A nanobody against a DUF4180 protein from Devosia

The starting design is a nanobody that sits against a mostly helical face of its target, a DUF4180 domain-containing protein from Devosia. All structures and outcomes here are computed predictions, untested by experiment. Residues are numbered sequentially along each chain, not by an antibody scheme.

Target sequence: MCELPPEGGLLGGELTGPDLIGEAYDADPDIIVVPVIRLAPGFLDLGTRIAGEVFQKMEQYGRRLVIQGDIATEVAASKALHDFVYETNRRGHHLFVPDHAGLIARLG

Starting nanobody: EVQLVESGGGLVQAGGSLRLSCAASGSISGAFAVGWYRQAPGKQRVVVASITIGGDTDYSNSVKGRFTISRDNAKNTVYLQMNSLKPEDTAVYYCWLMDPFYFDYWGQGTQVTVSS

Here is the predicted structure of the unmutated complex.
């Protein structure tokens, strides 16, 4: 498992799935944790398909992606995002977690 | 592999209505989301409306109150009821599906032309 720092390229913008795997080169992790501050504008807007495309690429590369941080405001504003987050977490391969304690609870 | 086929497009006068249908070759009940995108001449393809596996709907601001998305899982069909059509609604409309593995599937598109 590799937890990315809050500084760096934005996922869904200049940072692609392959770039994400390259940034998390330590021990070639099977799980990459990305803080919400590293998400590009539009990532949490389902209509852009940015999140779906990123998760699809991570599926293809055999990696689990975890988005860590508080997205309650965005979820409250969009039923589509709410259901996307709920269904992603229900399936349990890729995850949205609110904080580090939530990360450990889902992966531990 | 899911195949999507749209129908119901055509020429309509401003203020009129059309109902688009999208027939899927497989079950849509397990899809993460289904929806409609449109592409106007010279523009990028953008979301119009979507409906999730949980049944929640979302609409672009430009169509809220005028368009209604629905689905019939038994018929593997997605619908878009378009009312109060405007010339700026003129576009090719694409049916879209995201499967549980986040893969996107697209129809070939159906032309909607709204005359003034």
């Amino acid at each position: 498992m590799c937890e990315l720092p809050p500084e760096g390229g934005l996922l869904g913008g200049e940072l692609t799935g392959p770039d994400l795997i390259g940034e998390a080169y330590d021990a070639d992790p099977d799980i990459i944790v990305v803080p919400v501050i590293r998400l590009a504008p539009g990532f949490l807007d389902l209509g852009t398909r940015i999140a779906g495309e990123v998760f699809q690429k991570m599926e293809q590369y055999g990696r689990r992606l975890v988005i860590q941080g508080d997205i309650a405001t965005e979820v409250a504003a969009s039923k589509a995002l709410h259901d996307f987050v709920y269904e992603t977490n229900r399936r349990g391969h890729h995850l949205f977690v609110p904080d580090h304690a939530g990360l450990i609870a889902r992966l531990g | 592999e899911v195949q999507l086929v749209e129908s119901g497009g055509g020429l309509v006068q401003a203020g009129g209505s059309l109902r688009l249908s999208c027939a899927a070759s497989g079950s849509i009940s397990g899809a993460f989301a289904v929806g409609w995108y449109r592409q106007a001449p010279g523009k990028q393809r953008v979301v119009v409306a979507s409906i999730t596996i949980g049944g929640d709907t979302d609409y672009s601001n430009s169509v809220k109150g005028r368009f209604t998305i629905s689905r019939d899982n038994a018929k593997n069909t997605v619908y878009l009821q378009m009312n109060s059509l405007k010339p700026e609604d003129t576009a090719v409309y694409y049916c879209w599906l995201m499967d549980p593995f986040y893969f996107d599937y697209w129809g070939q598109g159906t032309q909607v032309t709204v005359s003034s």

In CDR3, binder Y102 lies among target G52, F55, Q56, F84 and H94 and hydrogen-bonds to target T88. Its neighbors F101 and F103 rest on the target's R91 and on its Q56 and Q60, respectively. CDR2 runs along the helix bearing target K79, D83 and E87, while binder Y37, W96, D104 and W106 gather around target R49. Each variant is made from the best design so far, the incumbent, and compared with it.

The swap T57Y in CDR2 is predicted to be neutral. Neither threonine nor tyrosine makes a lasting contact with the target here, so the added ring appears to have nothing to work on. The starting design remains the incumbent.

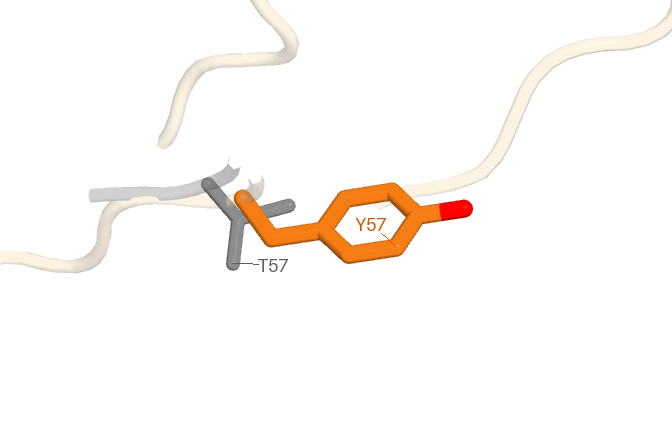
The T57Y swap, with no target residue near enough to draw; in the close-ups, old side chains are gray, new ones orange and target residues blue. Only one of the repeated predictions is pictured each time, with dashes for its possible hydrogen bonds; the text counts only contacts that most of the models share.

With F101R in CDR3, the nanobody is much less likely to bind, by the model. The phenylalanine lay against target R91, and the variant has no dependable pose. An aromatic ring can pack along an arginine, whereas a second arginine brings like charge, which may explain the loss.

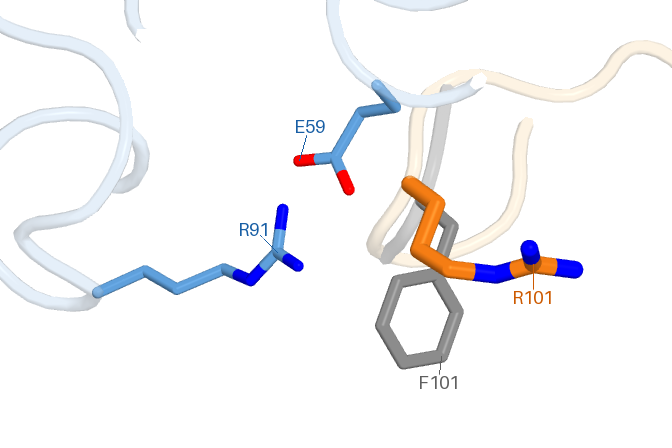
F101R, laid onto the earlier design's pose, beside target E59 and R91.

A variant combining D56H in CDR2 with M98R and P100I in CDR3 ranks lower. Binder D56 lay against target K79 and D83, M98 touched target F84, and the backbone of P100 hydrogen-bonded to target R91. The model cannot place the variant with confidence. Putting charge beside a phenylalanine and removing a loop-stiffening proline are both plausible costs.

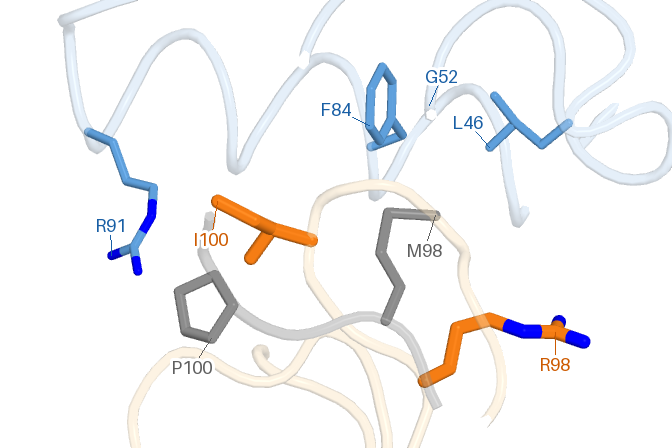
P100I and M98R with target L46, G52, F84 and R91.

I53H in CDR2 is computed to be unfavorable. The isoleucine packed against target E87, presumably along the carbons of its side chain. Histidine could in principle hydrogen-bond to that glutamate, but the pose becomes uncertain, suggesting that the nonpolar, branched shape fits better.

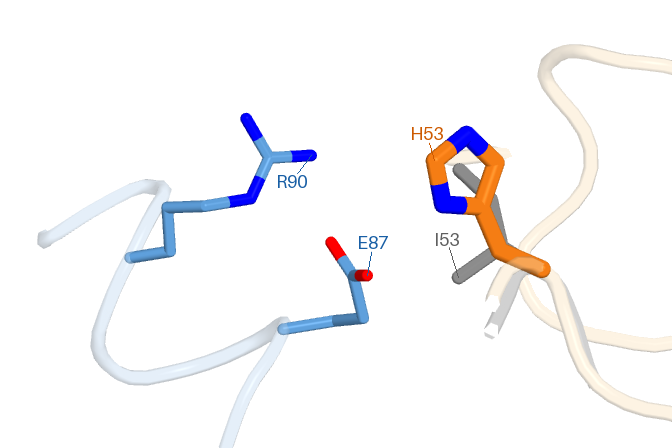
I53H near target E87 and R90.

Y102F is predicted to bind far worse. The swap removes only the hydroxyl that bonded to target T88, yet no reliable pose survives. The ring could still offer a similar surface to target F55 and F84, so the hydroxyl probably helps fix it in place.

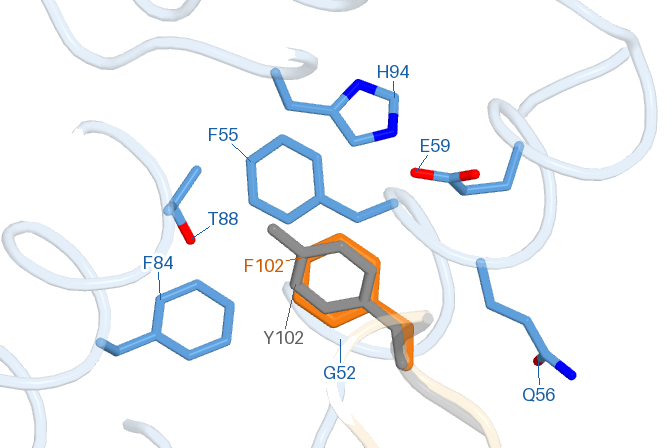
Y102F, laid onto the earlier design's pose, among target F55, Q56, F84, T88 and H94.

The CDR2 pair D56S and D58E ranks higher and becomes the incumbent. Binder D56 held a negative charge close to target D83; serine replaces that likely repulsion with a hydrogen bond and still touches target K79. Binder D58 only grazed target S78 and A80, whereas the longer glutamate hydrogen-bonds to the first and packs against the second. Either swap, or both, could supply the gain.

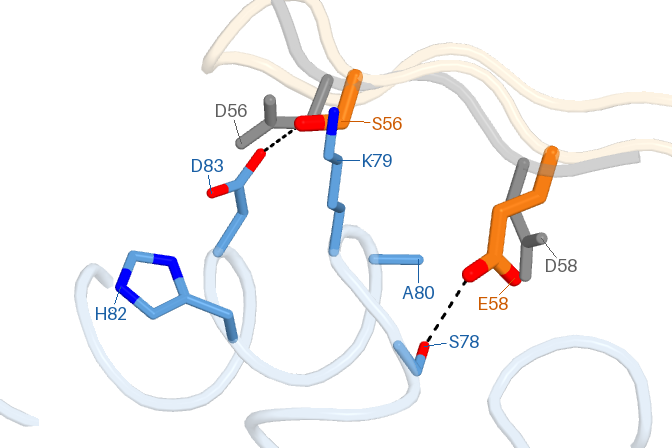
D56S and D58E with target S78, K79, A80 and D83.

Together, Y102D and D104K are predicted to be strongly deleterious, and the binder's position is left unresolved. Aspartate puts a small charged group where the tyrosine ring met target F55 and F84. Lysine removes a negative charge near target E53, but it also turns the salt bridge with target R49 into a potential repulsion.

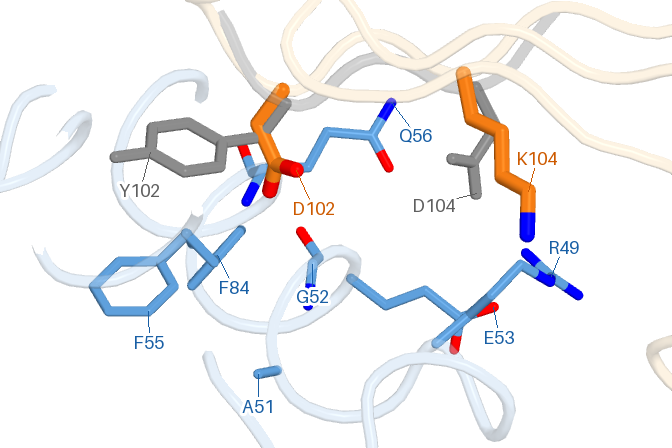
Y102D and D104K, laid onto the earlier design's pose, near target R49, E53, F55 and F84.

G54R in CDR2 makes the design more likely to bind, by the model. The glycine scarcely reached target D83. Arginine forms a salt bridge with that aspartate and lies against target Y86, so a long, positive side chain appears well matched to this acidic stretch of helix. The swap joins S56 and E58 in the incumbent.

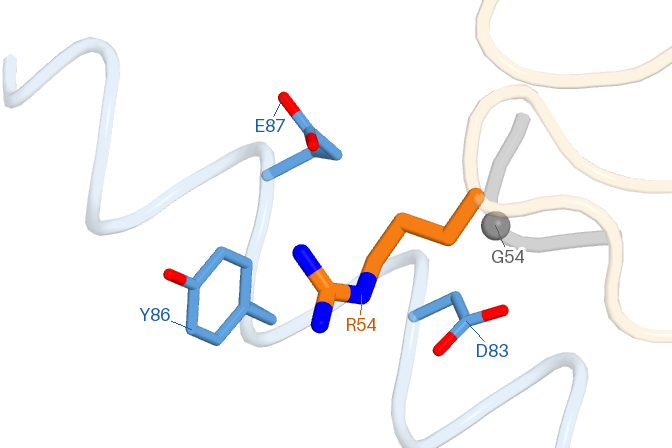
G54R with target D83, Y86 and E87.

The combination of E58M, Y102D and D104E ranks far lower, with no trustworthy pose. Methionine cannot reproduce the hydrogen bonds from binder E58 to target S78 and the backbone of target A80, and aspartate again displaces the tyrosine ring. Keeping a negative charge at binder position 104, opposite target R49, does not rescue the set.

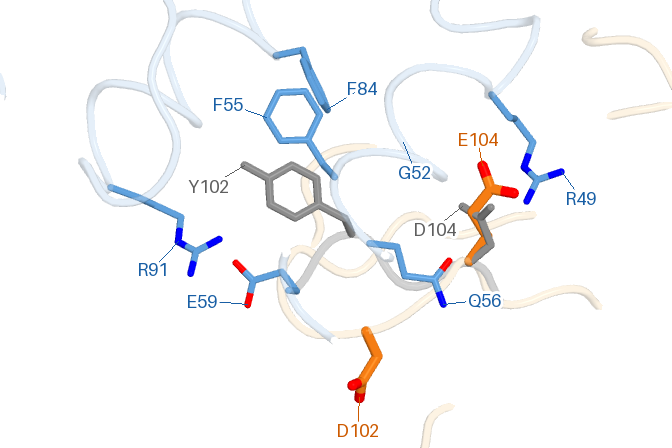
Y102D and D104E, laid onto the earlier design's pose, near target R49, F55, Q56 and F84.

F32L in CDR1, taken with R54A and Y102P, is computed to be highly unfavorable. Leucine shrinks a side chain that touched target F84, E87 and R91, alanine gives up the salt bridge to target D83, and proline removes the tyrosine while constraining the CDR3 backbone. The model settles on no clear arrangement, and the cost cannot be divided among the swaps.

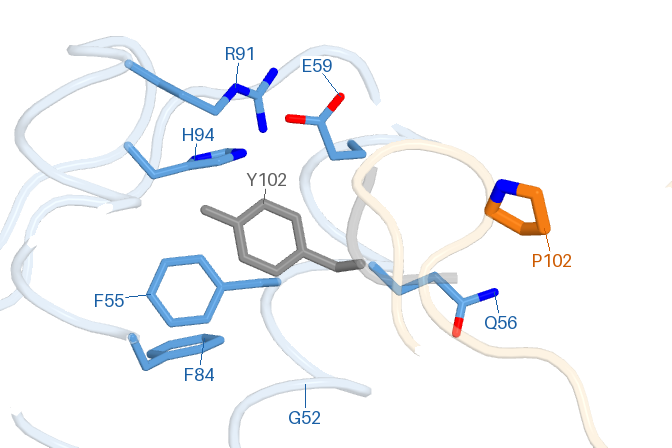
Y102P, laid onto the earlier design's pose, near target F55, Q56, F84 and H94.

A variant carrying F103I and D104G is predicted to bind much worse. Binder F103 rested on target Q56, and D104 paired with target R49. Losing a flat ring and a salt bridge, while loosening the loop with glycine, could account for the lack of a well-defined pose.

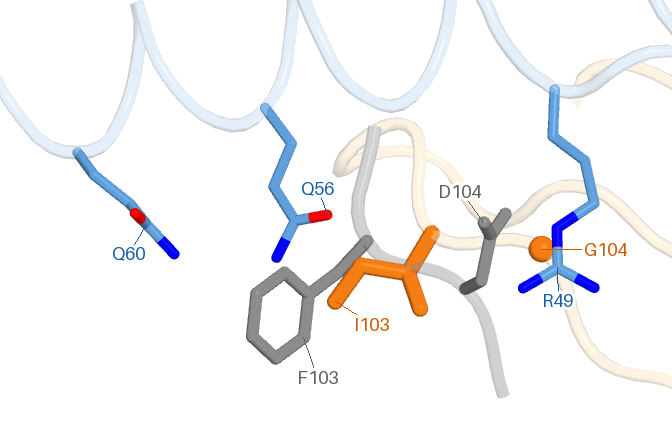
F103I and D104G with target R49, Q56 and Q60.

S56Y, E58L and D104G together leave the nanobody far less likely to bind, by the model, and its placement is doubtful. Tyrosine may be too bulky where serine bonded to target D83. Leucine has no polar group for target S78, and glycine has no charge for target R49.

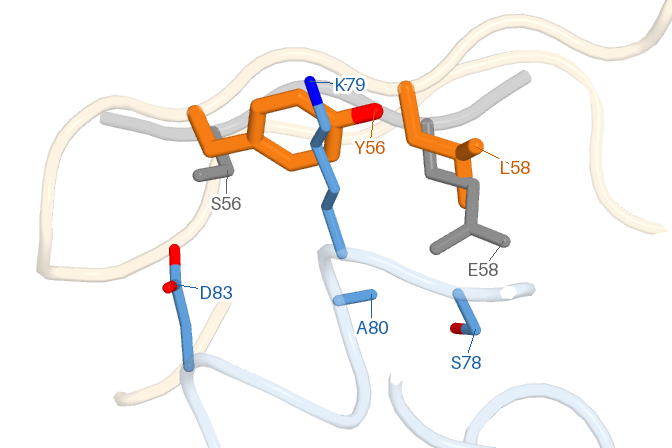
E58L and S56Y with target S78, K79, A80 and D83.

The set T52D, P100Q and Y102L is predicted to be severely deleterious. Binder T52 hydrogen-bonded to target D83, so an aspartate there would face like charge. Glutamine frees the backbone that bonded to target R91, and leucine is hydrophobic but lacks the tyrosine's flat face and hydroxyl. No convincing pose emerges to tell these effects apart.

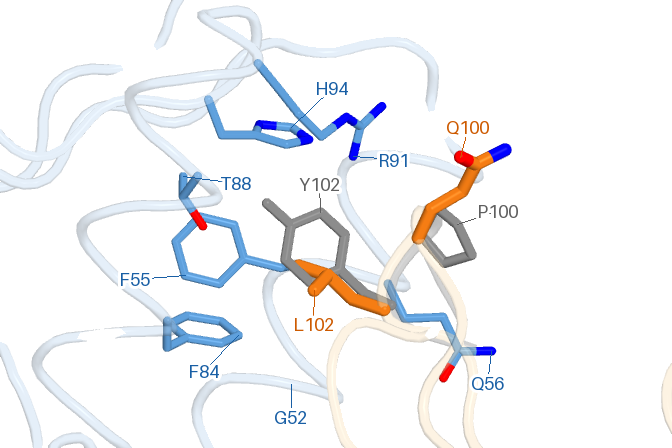
Y102L and P100Q, laid onto the earlier design's pose, near target F55, F84, T88 and R91.

F32L and A33I in CDR1, with P100E in CDR3, are predicted to bind better, and all three enter the incumbent. Isoleucine reaches target L46, making a hydrophobic contact that alanine lacked. Leucine keeps target E87 but lets go of target F84 and R91. Glutamate only brushes target R91, without the earlier backbone hydrogen bond, so no salt bridge explains the result. Elsewhere, binder F101 gains contact with target E59 and binder W96 regains target R49. The new packing at position 33 is an attractive explanation, but no variant tests it alone.

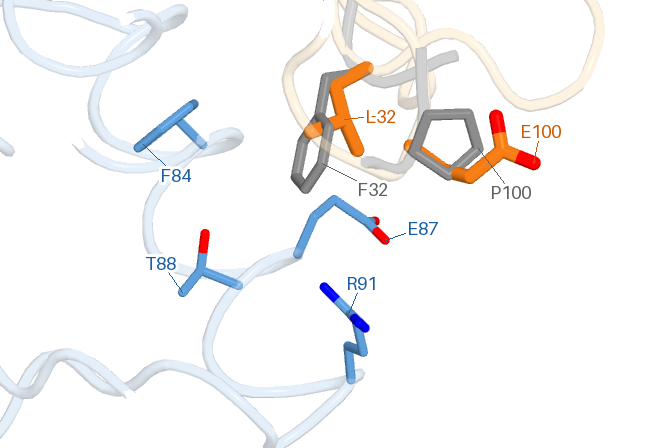
F32L and P100E with target F84, E87, T88 and R91.

Y102F, made on this incumbent, ranks lower. The phenylalanine touches the same target residues as the tyrosine did, but the hydrogen bond to target T88 is gone. Other contacts shift, with binder M98 leaving target F84 and binder L32 leaving target E87. The same single swap has now lost on two backgrounds, which points to the hydroxyl.

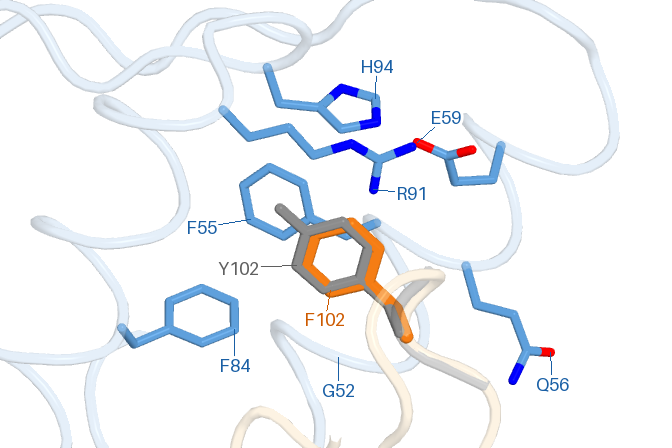
Y102F among target F55, Q56, E59, F84 and H94.

A variant with S50V in CDR2 and W96E and Y102N in CDR3 is computed to be very unfavorable. Valine, like serine, hardly meets target A80. Glutamate gains a salt bridge with target R49, but asparagine holds none of the tyrosine's contacts, and binder F101 leaves target R91. The new charge pair apparently cannot make up for what is lost.

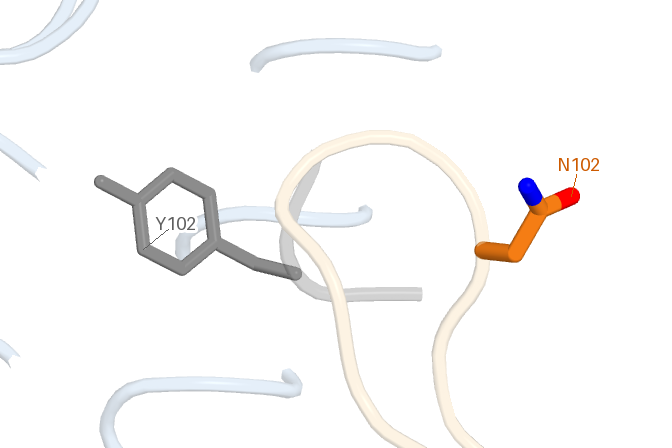
Y102N, with the old binder laid onto the new pose and no target residue near enough to draw.

I53Y with F103D is predicted to be deleterious. The tyrosine adds contact with target D83 and a hydrogen bond to target E87. The aspartate hydrogen-bonds to target Q56, but the ring's packing on target Q56 and Q60 disappears. Binder M98 and F101 also lose their contacts, so the new hydrogen bonds may come at the price of a looser CDR3.

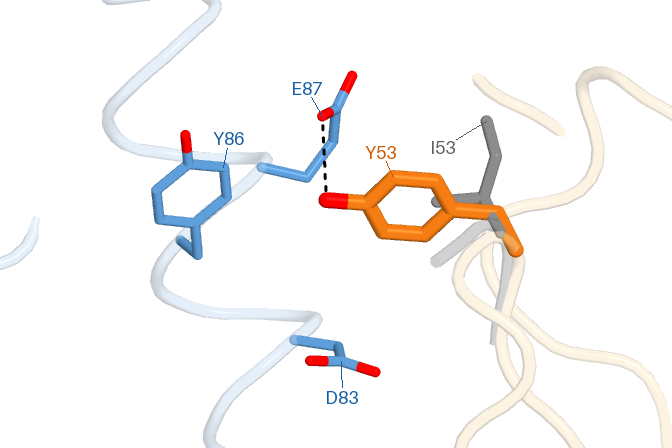
I53Y with target D83, Y86 and E87.

With S50N, E58D and Y102R, the design ranks much lower. Asparagine only skims target G47, and aspartate preserves the hydrogen bonds of binder E58. Arginine still bonds to target T88 and touches target F55, Q56 and F84, though it loses target E59 and H94. The contacts explain the size of the drop only in part; a flexible, charged chain may be a poor substitute for a ring among aromatic neighbors.

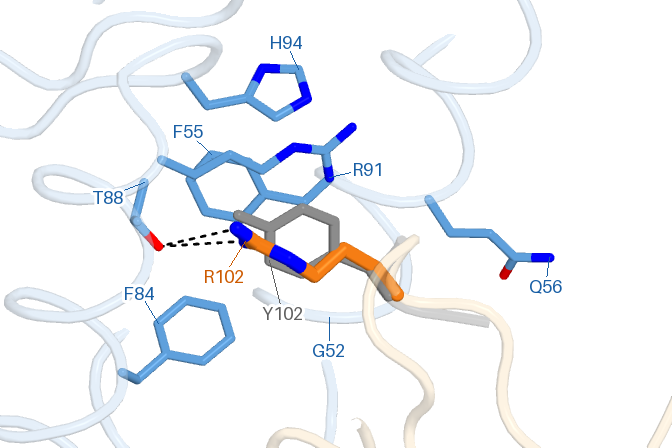
Y102R among target F55, Q56, F84, T88 and H94.

The swaps L32Y, R54Y and F101A are together predicted to bind worse. Tyrosine at binder position 32 recovers target F84 and R91. Tyrosine at 54 keeps the arginine's packing but trades salt bridges with target D83 and E87 for a hydrogen bond to the latter. Alanine at 101 gives up the ring's packing on target E59 and R91. The lost charge pairs and CDR3 packing plausibly outweigh the added CDR1 surface.

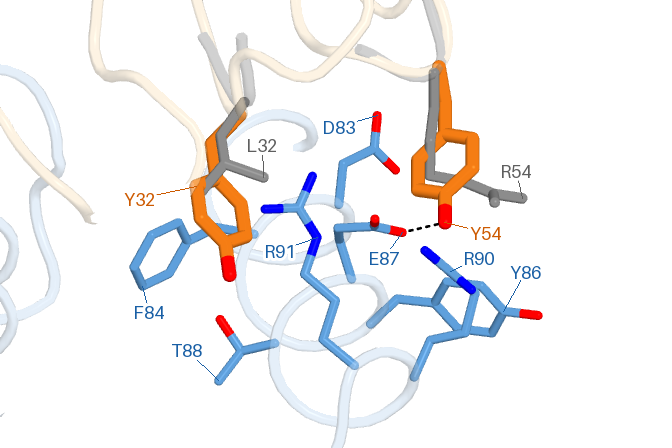
R54Y and L32Y with target D83, F84, Y86, E87 and R91.

The best design overall carries F32L, A33I, G54R, D56S, D58E and P100E. It ranks far higher than the start, and its predicted interface is confident.

Final nanobody: EVQLVESGGGLVQAGGSLRLSCAASGSISGALIVGWYRQAPGKQRVVVASITIRGSTEYSNSVKGRFTISRDNAKNTVYLQMNSLKPEDTAVYYCWLMDEFYFDYWGQGTQVTVSS

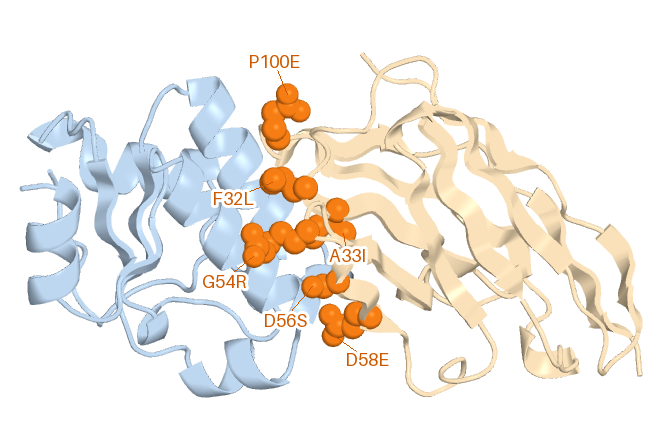
The whole final complex, with the target pale blue, the binder pale orange and the side chains that differ from the start as orange spheres.

The predictions favor an aromatic CDR3 centered on binder Y102, with its ring against target F55, F84 and H94 and its hydroxyl bonded to target T88. Every variant that replaces it ranks lower, though only phenylalanine is tried alone. Beside it, they favor phenylalanine at 101 against target E59 and R91 and, on evidence from combined swaps, at 103 against target Q56 and Q60.

Along the target's acidic D83 and E87, the model prefers arginine at binder position 54, nonpolar isoleucine at 53 and small hydroxyl side chains at 52 and 56. Binder E58 bonding to target S78 and binder I33 touching target L46 both belong to favorable combinations. Binder Y37, W96 and W106 cover target R49; variants that change binder D104 all fare badly, but it is never changed alone and its salt bridge is not a steady feature of the final pose. The predictions argue against placing like charge beside target D83 or R91, and against trading the CDR3 rings for small or charged side chains, even when a new polar contact results.